Designing an antibody Fv against a DUF1653 domain

The site on this DUF1653 domain-containing protein from Eubacteriales mixes acidic and basic strand residues with glycine-bearing loops and a partly hydrophobic helix. A binder has to cover the nonpolar surface while finding partners for any charges and backbone groups it buries.

Target: MRNGVYAVYKGKEYEAGRSVESNVIVLRSYNPNDVSKGFSLYKGIVYVKRVQRSELEEVYRISTFADYKGIKLRAMKEDRGKILLVGIVGDYRIFESLGMKMVDKGVYEKWVDKSDVTAIYEEKEPL

Starting Fv: VH: QVQLVQSGAEVKKPGSSVKVSCKASGYTFTNYYINWVRQAPGQGLEWMGRVRPGDGKTDYAEKFKKRVTITADKSTSTAYMELSSLRSEDTAVYYCAREGQYTYAFDYWGQGTLVTVSS VL: EIVLTQSPDFQSVTPKEKVTITCSANSAIYLVYWYQQKPDQSPKLWVHGFNLLVSGVPSRFSGSGSGTDFTLTINSLEAEDAATYYCHHGDHSSSTFGGGTKVEIK

Predicted complex (target, then binder):
């Protein structure tokens, strides 16, 4: 499941993050062939490249949602046929009616069977 | 406090188009779908479609999808509904309504815009 | 496609009497939402999912039902409750309303 920031660089989508310092965007790739595009191995596990926003065709946030018993919730993880659903700050009566558990102040979670989810979809916010 | 303020009433001729605006305030505009619902005189509520202002994604009711265009302008926090090829049966009050974050309920509604189609 | 059928279309009810409005879906759904609309006004969300009342809605209102049959009840009608009531179902791509039930004071 995708939940995070992404960018399109030279026609290919990458995971993206902002540098603390400025307008620099850090692209992440798990494809060693991206060294030919100027990516460098970081911590032995991920290839990174620092770019300016102007070098990117698109930057956007992806959030994954699921419809569970008529309610739309964030879908964070999938594991062994189950989906982790999360509700953050809302009408707690809705979350309690779904049998969700509070795991932090204002944060509710539930692992549900994927077969009990009627839709899974991504929402894209251009950045 | 959440508020949706719509543009004023319009009188249109058959075959023309109308564009109704819905200006949102009191919340983060890009976090909520805006739905458009119409009500002909003496009739019930009829869903036309919706837009997600963040990326402009739309869903349209089958009845309207060839004639309706729903858009959003993030810079002015304003949603728009344009209906083309107007007919007399398009005479109605047009509402915008905000969809909830965790429910599909419409929690806040605009005041409505009367569109009258007559020759 | 979900179709909602409300019944009755119209009720005239003596004050303090019980009002029952039904909303039937053509196939099973998890919940409906209810709206109150007074003449020349916008609809107002009245009942949330899982039959939860919206803040400020009098406790004489209650929602019930699941699957295909849903009910809005006013257990003792007040003059201010005269309005048209709509049920609503939505999902990730569409919404639909029932035809409405007009409630008047006899």
């Amino acid at each position: 499941m995708r939940n995070g920031v992404y960018a399109v660089y030279k026609g290919k989508e990458y995971e993206a993050g902002r540098s603390v310092e400025s307008n620099v965007i850090v692209l992440r790739s798990y494809n060693p062939n991206d060294v030919s595009k100027g990516f460098s191995l970081y911590k032995g596990i991920v290839y990174v490249k620092r770019v300016q926003r102007s070098e990117l065709e698109e930057v956007y946030r992806i959030s994954t949602f699921a419809d569970y018993k008529g309610i739309k919730l964030r879908a964070m993880k999938e594991d062994r046929g189950k989906i982790l659903l999360v509700g953050i700050v809302g009408d707690y009566r809705i979350f309690e009616s779904l049998g969700m558990k509070m795991v932090d102040k204002g944060v509710y979670e539930k692992w549900v069977d994927k077969s009990d989810v009627t839709a899974i979809y991504e929402e894209k916010e251009p950045l | 406090q959440v508020q949706l303020v719509q543009s004023g009433a319009e009188v249109k001729k058959p075959g023309s188009s109308v564009k109704v605006s819905c200006k949102a305030s009191g919340y983060t505009f890009t976090n909520y779908y805006i739905n458009w619902v119409r009500q002909a005189p003496g009739q019930g509520l009829e869903w036309m479609g919706r837009v997600r202002p963040g990326d402009g994604k739309t869903d349209y009711a089958e009845k309207f999808k060839k004639r309706v265009t729903i858009t959003a302008d993030k810079s002015t926090s304003t949603a728009y509904m344009e209906l083309s090829s107007l007919r007399s049966e398009d005479t109605a009050v047009y509402y915008c309504a905000r969809e909830g974050q965790y429910t599909y309920a419409f929690d806040y509604w605009g005041q409505g815009t009367l569109v009258t189609v007559s020759s | 496609e979900i179709v909602l059928t409300q019944s009755p279309d119209f009720q005239s009810v003596t004050p303090k009497e019980k009002v029952t409005i039904t909303c039937s879906a053509n196939s099973a759904i998890y919940l409906v939402y209810w709206y109150q609309q007074k003449p020349d006004q916008s609809p107002k969300l009245w009942v949330h999912g899982f039959n939860l009342l919206v803040s400020g809605v009098p406790s004489r209102f209650s929602g019930s039902g699941s699957g295909t049959d849903f009910t809005l009840t006013i257990n003792s009608l007040e003059a201010e409750d005269a309005a048209t009531y709509y049920c609503h179902h939505g999902d990730h791509s569409s919404s639909t309303f029932g035809g409405g039930t007009k409630v008047e004071i006899k």

All the structures and binding outcomes here were computed; none was measured. Numbering is sequential along each chain. Binder residues are marked VH or VL, and unmarked residues belong to the target. Each round edited the incumbent, the best design so far.

Round 1. The edits were VH Y102N and VL L52F. VH Tyr102, in CDR-H3, paired its backbone with that of Lys72, hydrogen-bonded to the Ile88 backbone and rested against Leu73, Gly87, Gly90 and Phe95. VL Leu52 lay on Arg93 and Ile94. The pair was predicted to improve binding and became the incumbent. VH Asn102 kept the backbone pairing and the Phe95 contact while adding hydrogen bonds to the main chain of Lys72 and Val89, and VL Phe52 covered the same helical residues as the leucine. Satisfying exposed backbone may have outweighed the loss of the VH Glu99 salt bridge to Lys72, though this round could not separate the edits.

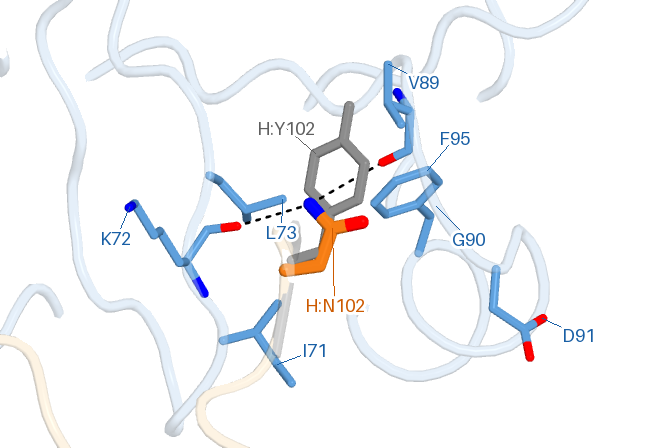
VH Y102N near Lys72, Val89 and Phe95, with the old side chain in gray, the new in orange and target residues in blue. Only one of the repeated predictions is pictured each time, with dashes for its possible hydrogen bonds; the description keeps to bonds found in a majority of the models.

Round 2. VH G54D/T103Y changed a glycine that brushed Lys124 and Pro126 and a threonine that grazed Ile71 and Ile94. The combination was predicted to be severely damaging. No reliable binding mode emerged, so crowding by the tyrosine, or repulsion between the aspartate and the acidic strand, remained conjecture.

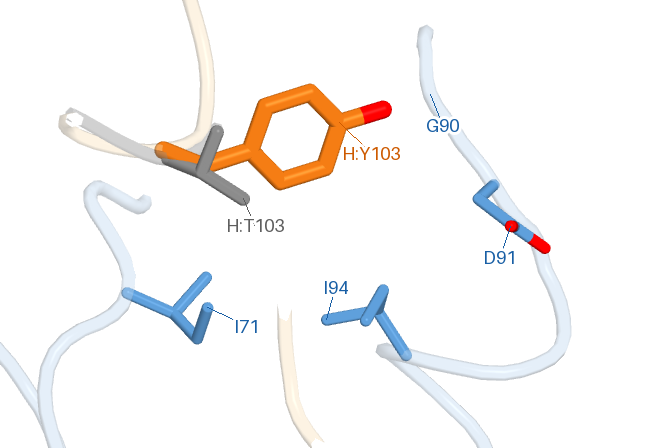
VH T103Y with Ile71, Gly90, Asp91 and Ile94.

Round 3. VH G54S/Y104M paired the same glycine with VH Tyr104, which hydrogen-bonded to Asp67 and Tyr121 and leaned on Asp67 and Lys72. Predicted binding was reduced. The serine reached Glu125, but the methionine only skimmed Asp67, Gly70 and Lys72. Losing the tyrosine's hydrogen bonds and flat ring was the likelier cost.

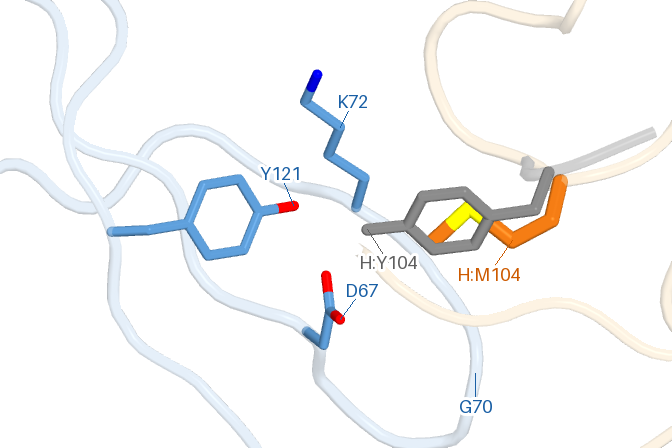
VH Y104M with Asp67, Gly70, Lys72 and Tyr121.

Round 4. In VH T30P/R52G, the threonine had been at the fringe of Glu125, while the arginine lay against Glu123 and formed a salt bridge with it. The edits were predicted to destabilize the complex greatly. Neither new residue held a steady contact, VH Asp55 moved against Glu123, and VH Asn102 lost its backbone pairing with Lys72. Removing the glutamate's counter-charge probably hurt, although proline and glycine could also have altered the loops.

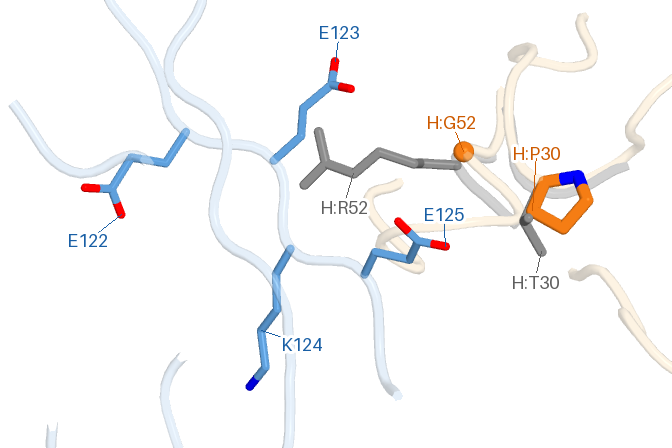
VH T30P/R52G beside the stretch from Glu122 to Glu125.

Round 5. VH Y33N/Y104I replaced the tyrosine that rested on and hydrogen-bonded to Glu123, along with the one that engaged Asp67 and Tyr121. This was predicted to impair binding severely, and the Fv could not be placed with confidence. The shorter side chains plausibly fell short of those partners, but no contacts were available to test that.

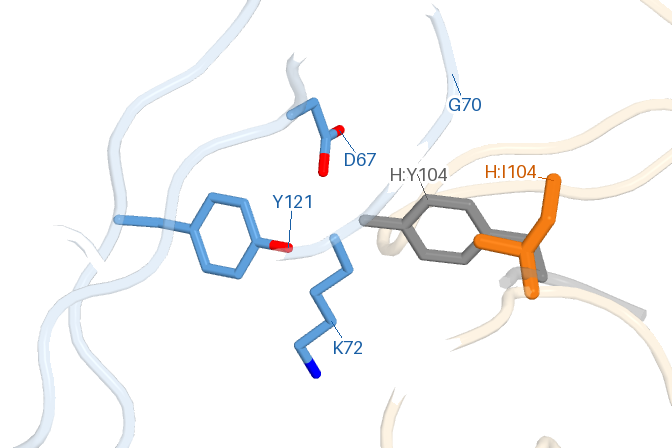
VH Y104I, laid onto the earlier design's pose, with Asp67, Gly70, Lys72 and Tyr121.

Round 6. VL Y33F/L53V altered residues in only glancing contact, with Gly70 and Arg93 respectively. The pair was predicted to be damaging. The phenylalanine had no steady contact, the valine still grazed Arg93, and VH Asn102 lost a hydrogen bond to the Lys72 backbone. With small gains elsewhere, the contacts gave no clear explanation.

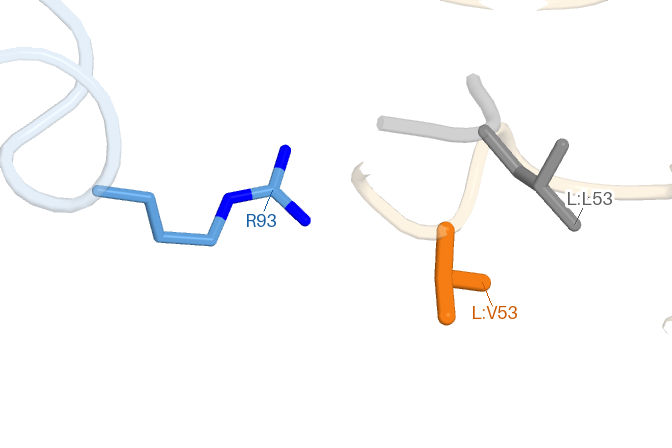
VL L53V next to Arg93.

Round 7. VH T30D and VL Y33W replaced residues at the margins of Glu125 and Gly70. Predicted binding was reduced. The aspartate made no lasting contact and the tryptophan merely brushed Gly70, while hydrogen bonds from VH Tyr33 to Glu123 and from VH Asn102 to the Lys72 backbone disappeared. The harm may therefore have been indirect.

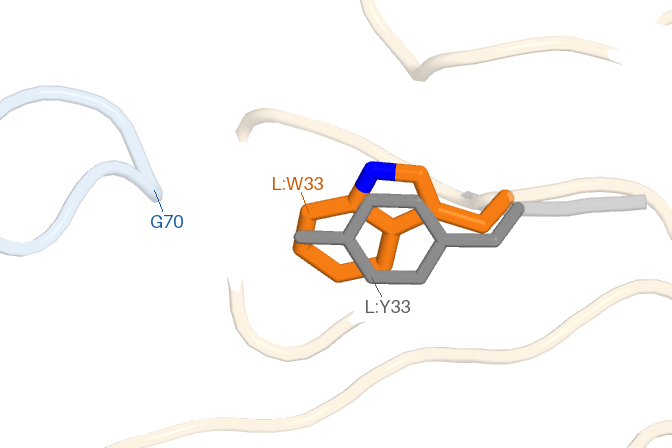
VL Y33W next to Gly70.

Round 8. VH T103Q stood alone, at the threonine that grazed Ile71 and Ile94. It was predicted to be advantageous and was carried forward. The glutamine settled against Ile94, and VL His92 gained a backbone hydrogen bond to Asp67. A longer, flexible side chain seemed to close a gap to the helix, perhaps without the bulk of the tyrosine tried earlier.

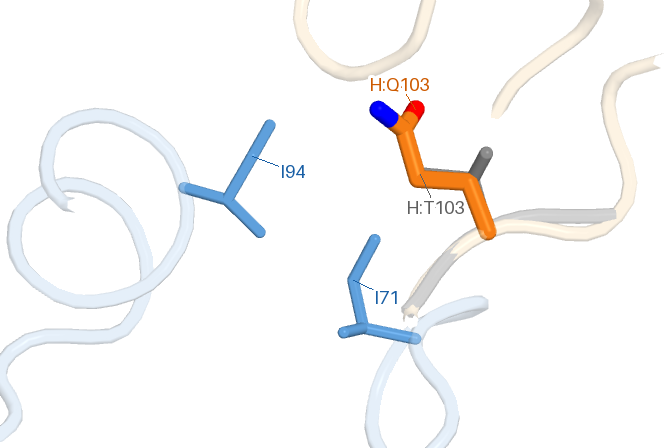
VH T103Q with Ile71 and Ile94.

Round 9. The edits were VH R52D/Y104F. In the incumbent, the arginine lay on Glu123 and hydrogen-bonded to the Lys124 backbone, and the tyrosine still bonded to Asp67 and Tyr121. The predicted damage was large. The aspartate put negative charge beside Glu123, while the phenylalanine rested on Asp67, Gly70 and Lys72 but had no hydroxyl to offer. Either repulsion or the missing hydrogen bonds could have dominated.

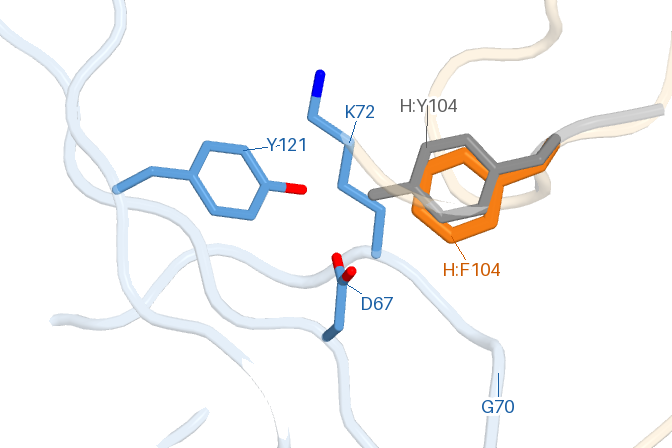
VH Y104F with Asp67, Gly70, Lys72 and Tyr121.

Round 10. VH G54A came with VL F50Y. The glycine lightly touched Pro126, and the phenylalanine sat among Ile71, Ile94, Ser97 and Leu98. Together they were predicted to stabilize the complex, giving a new incumbent. VL Tyr50 preserved that packing and added a hydrogen bond to the Lys69 backbone, whereas VH Ala54 only skimmed Lys124, Glu125 and Pro126. The hydroxyl offered the more evident explanation, but neither edit was tested alone.

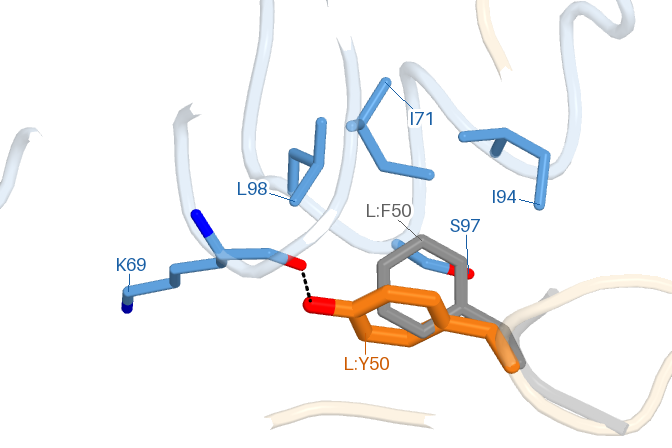
VL F50Y with Lys69, Ile71, Ile94, Ser97 and Leu98.

Round 11. VH N102Y restored the starting residue where asparagine now hydrogen-bonded to the backbone of Lys72, Val89 and Gly90 and touched Phe95. The reversion was predicted to impair binding. Tyrosine kept the backbone pairing with Lys72 and lay against Val89 and Gly90, but lacked the amide's hydrogen bonds, and VL Tyr50 lost contact with Ile94. This isolated a preference for asparagine, probably because a compact amide suits a recess lined with main chain.

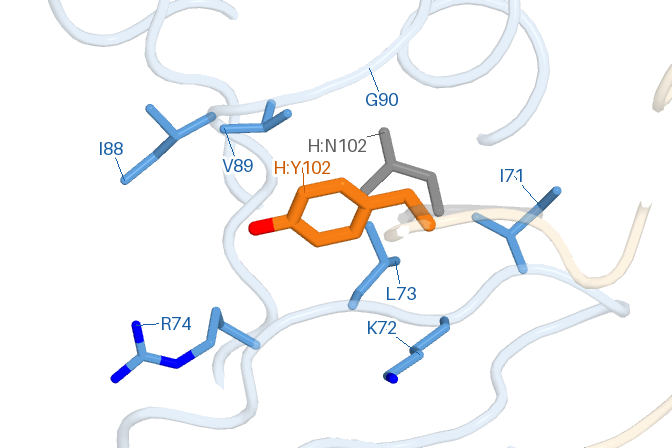
VH N102Y with Lys72, Leu73, Ile88, Val89 and Gly90.

Round 12. VL Y30F removed the hydroxyl from a ring lying against Lys69. The edit was predicted to be tolerated, with binding essentially unchanged, and the incumbent stayed. Phenylalanine made the same contact, suggesting that the hydroxyl contributed little here.

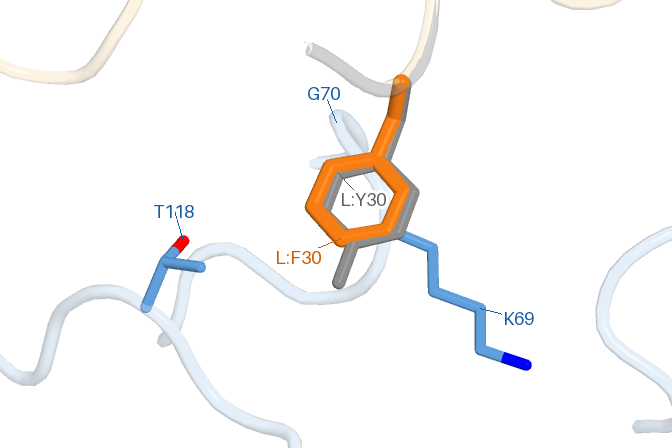
VL Y30F with Lys69, Gly70 and Thr118.

Round 13. VH Y33W and VL H92V replaced the tyrosine bonded to Glu123 and a histidine that covered Ala119 and Tyr121 while bonding to Asp67 through side chain and backbone. Predicted binding was reduced. Tryptophan only grazed Glu123, and valine kept the packing but not the bonds to Asp67. The VH Glu99 salt bridge to Lys72 returned, but apparently could not offset the lost polar contacts and thinner packing on the helix.

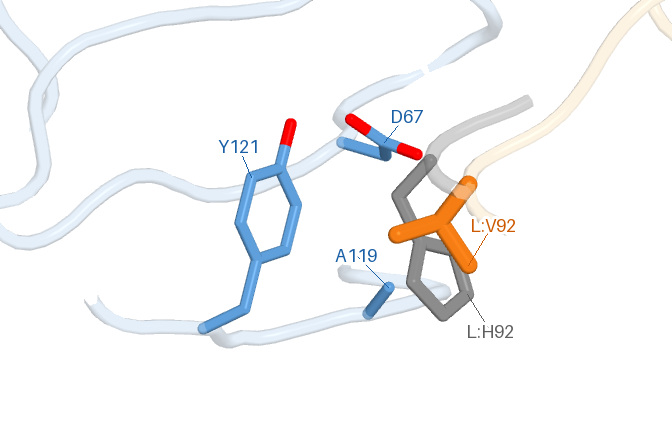
VL H92V with Asp67, Ala119 and Tyr121.

Round 14. VL L31K changed a leucine resting on Gly70. It was predicted to destabilize the complex markedly. The lysine hydrogen-bonded to the Gly70 backbone, but VL Tyr50 lost Ile94 and VL His92 lost its backbone bond to Asp67. A positive charge near Lys69 and Lys72, partly shielded from water, probably cost more than the new bond repaid.

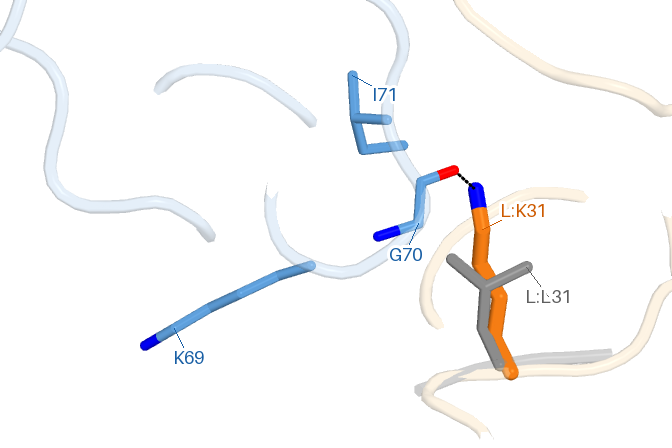
VL L31K with Lys69, Gly70 and Ile71.

Round 15. VH Y104N was a lone edit of the tyrosine that spanned Asp67, Lys72 and Tyr121. It was predicted to be severely damaging. Asparagine did no more than brush Gly70, and extra packing by VH Gln101 on Val89 and VH Gln103 on Ile71 did not compensate. Alongside the methionine, isoleucine and phenylalanine variants, this suggested a need for both reach and a hydrogen-bonding tip.

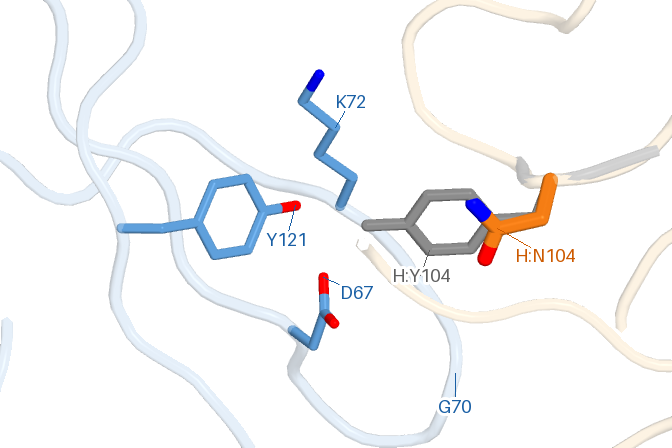
VH Y104N with Asp67, Gly70, Lys72 and Tyr121.

The best design overall was the round 10 incumbent, carrying VH G54A/Y102N/T103Q and VL F50Y/L52F. Its predicted binding was much improved over the start, and its interface was modelled with confidence.

Final Fv: VH: QVQLVQSGAEVKKPGSSVKVSCKASGYTFTNYYINWVRQAPGQGLEWMGRVRPADGKTDYAEKFKKRVTITADKSTSTAYMELSSLRSEDTAVYYCAREGQNQYAFDYWGQGTLVTVSS VL: EIVLTQSPDFQSVTPKEKVTITCSANSAIYLVYWYQQKPDQSPKLWVHGYNFLVSGVPSRFSGSGSGTDFTLTINSLEAEDAATYYCHHGDHSSSTFGGGTKVEIK

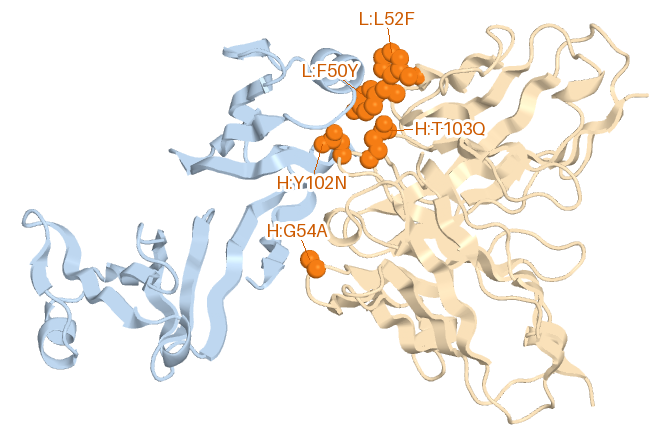
The final complex, with the target in pale blue, the binder in pale orange and side chains that differ from the start as orange spheres.

The predictions favored a binder that matches each polar group with a partner of suitable reach. The firmest evidence, from single edits, was in CDR-H3: asparagine at VH 102 for the backbone of Lys72, Val89 and Gly90, glutamine at VH 103 against Ile94, and tyrosine at VH 104 for Asp67 and Tyr121. Over Gly70, they favored nonpolar leucine at VL 31.

Paired edits gave weaker support for VH Tyr33 and VH Arg52 at Glu123, VL His92 at Asp67, a small residue at VH 54, and aromatic rings on the helix from VL Tyr50 and VL Phe52. Either tyrosine or phenylalanine served at VL 30. The predictions argued against shortening VH Tyr104, placing lysine over the Gly70 loop, bringing an acid close to Glu123, and trading well-placed hydrogen bonds for packing alone.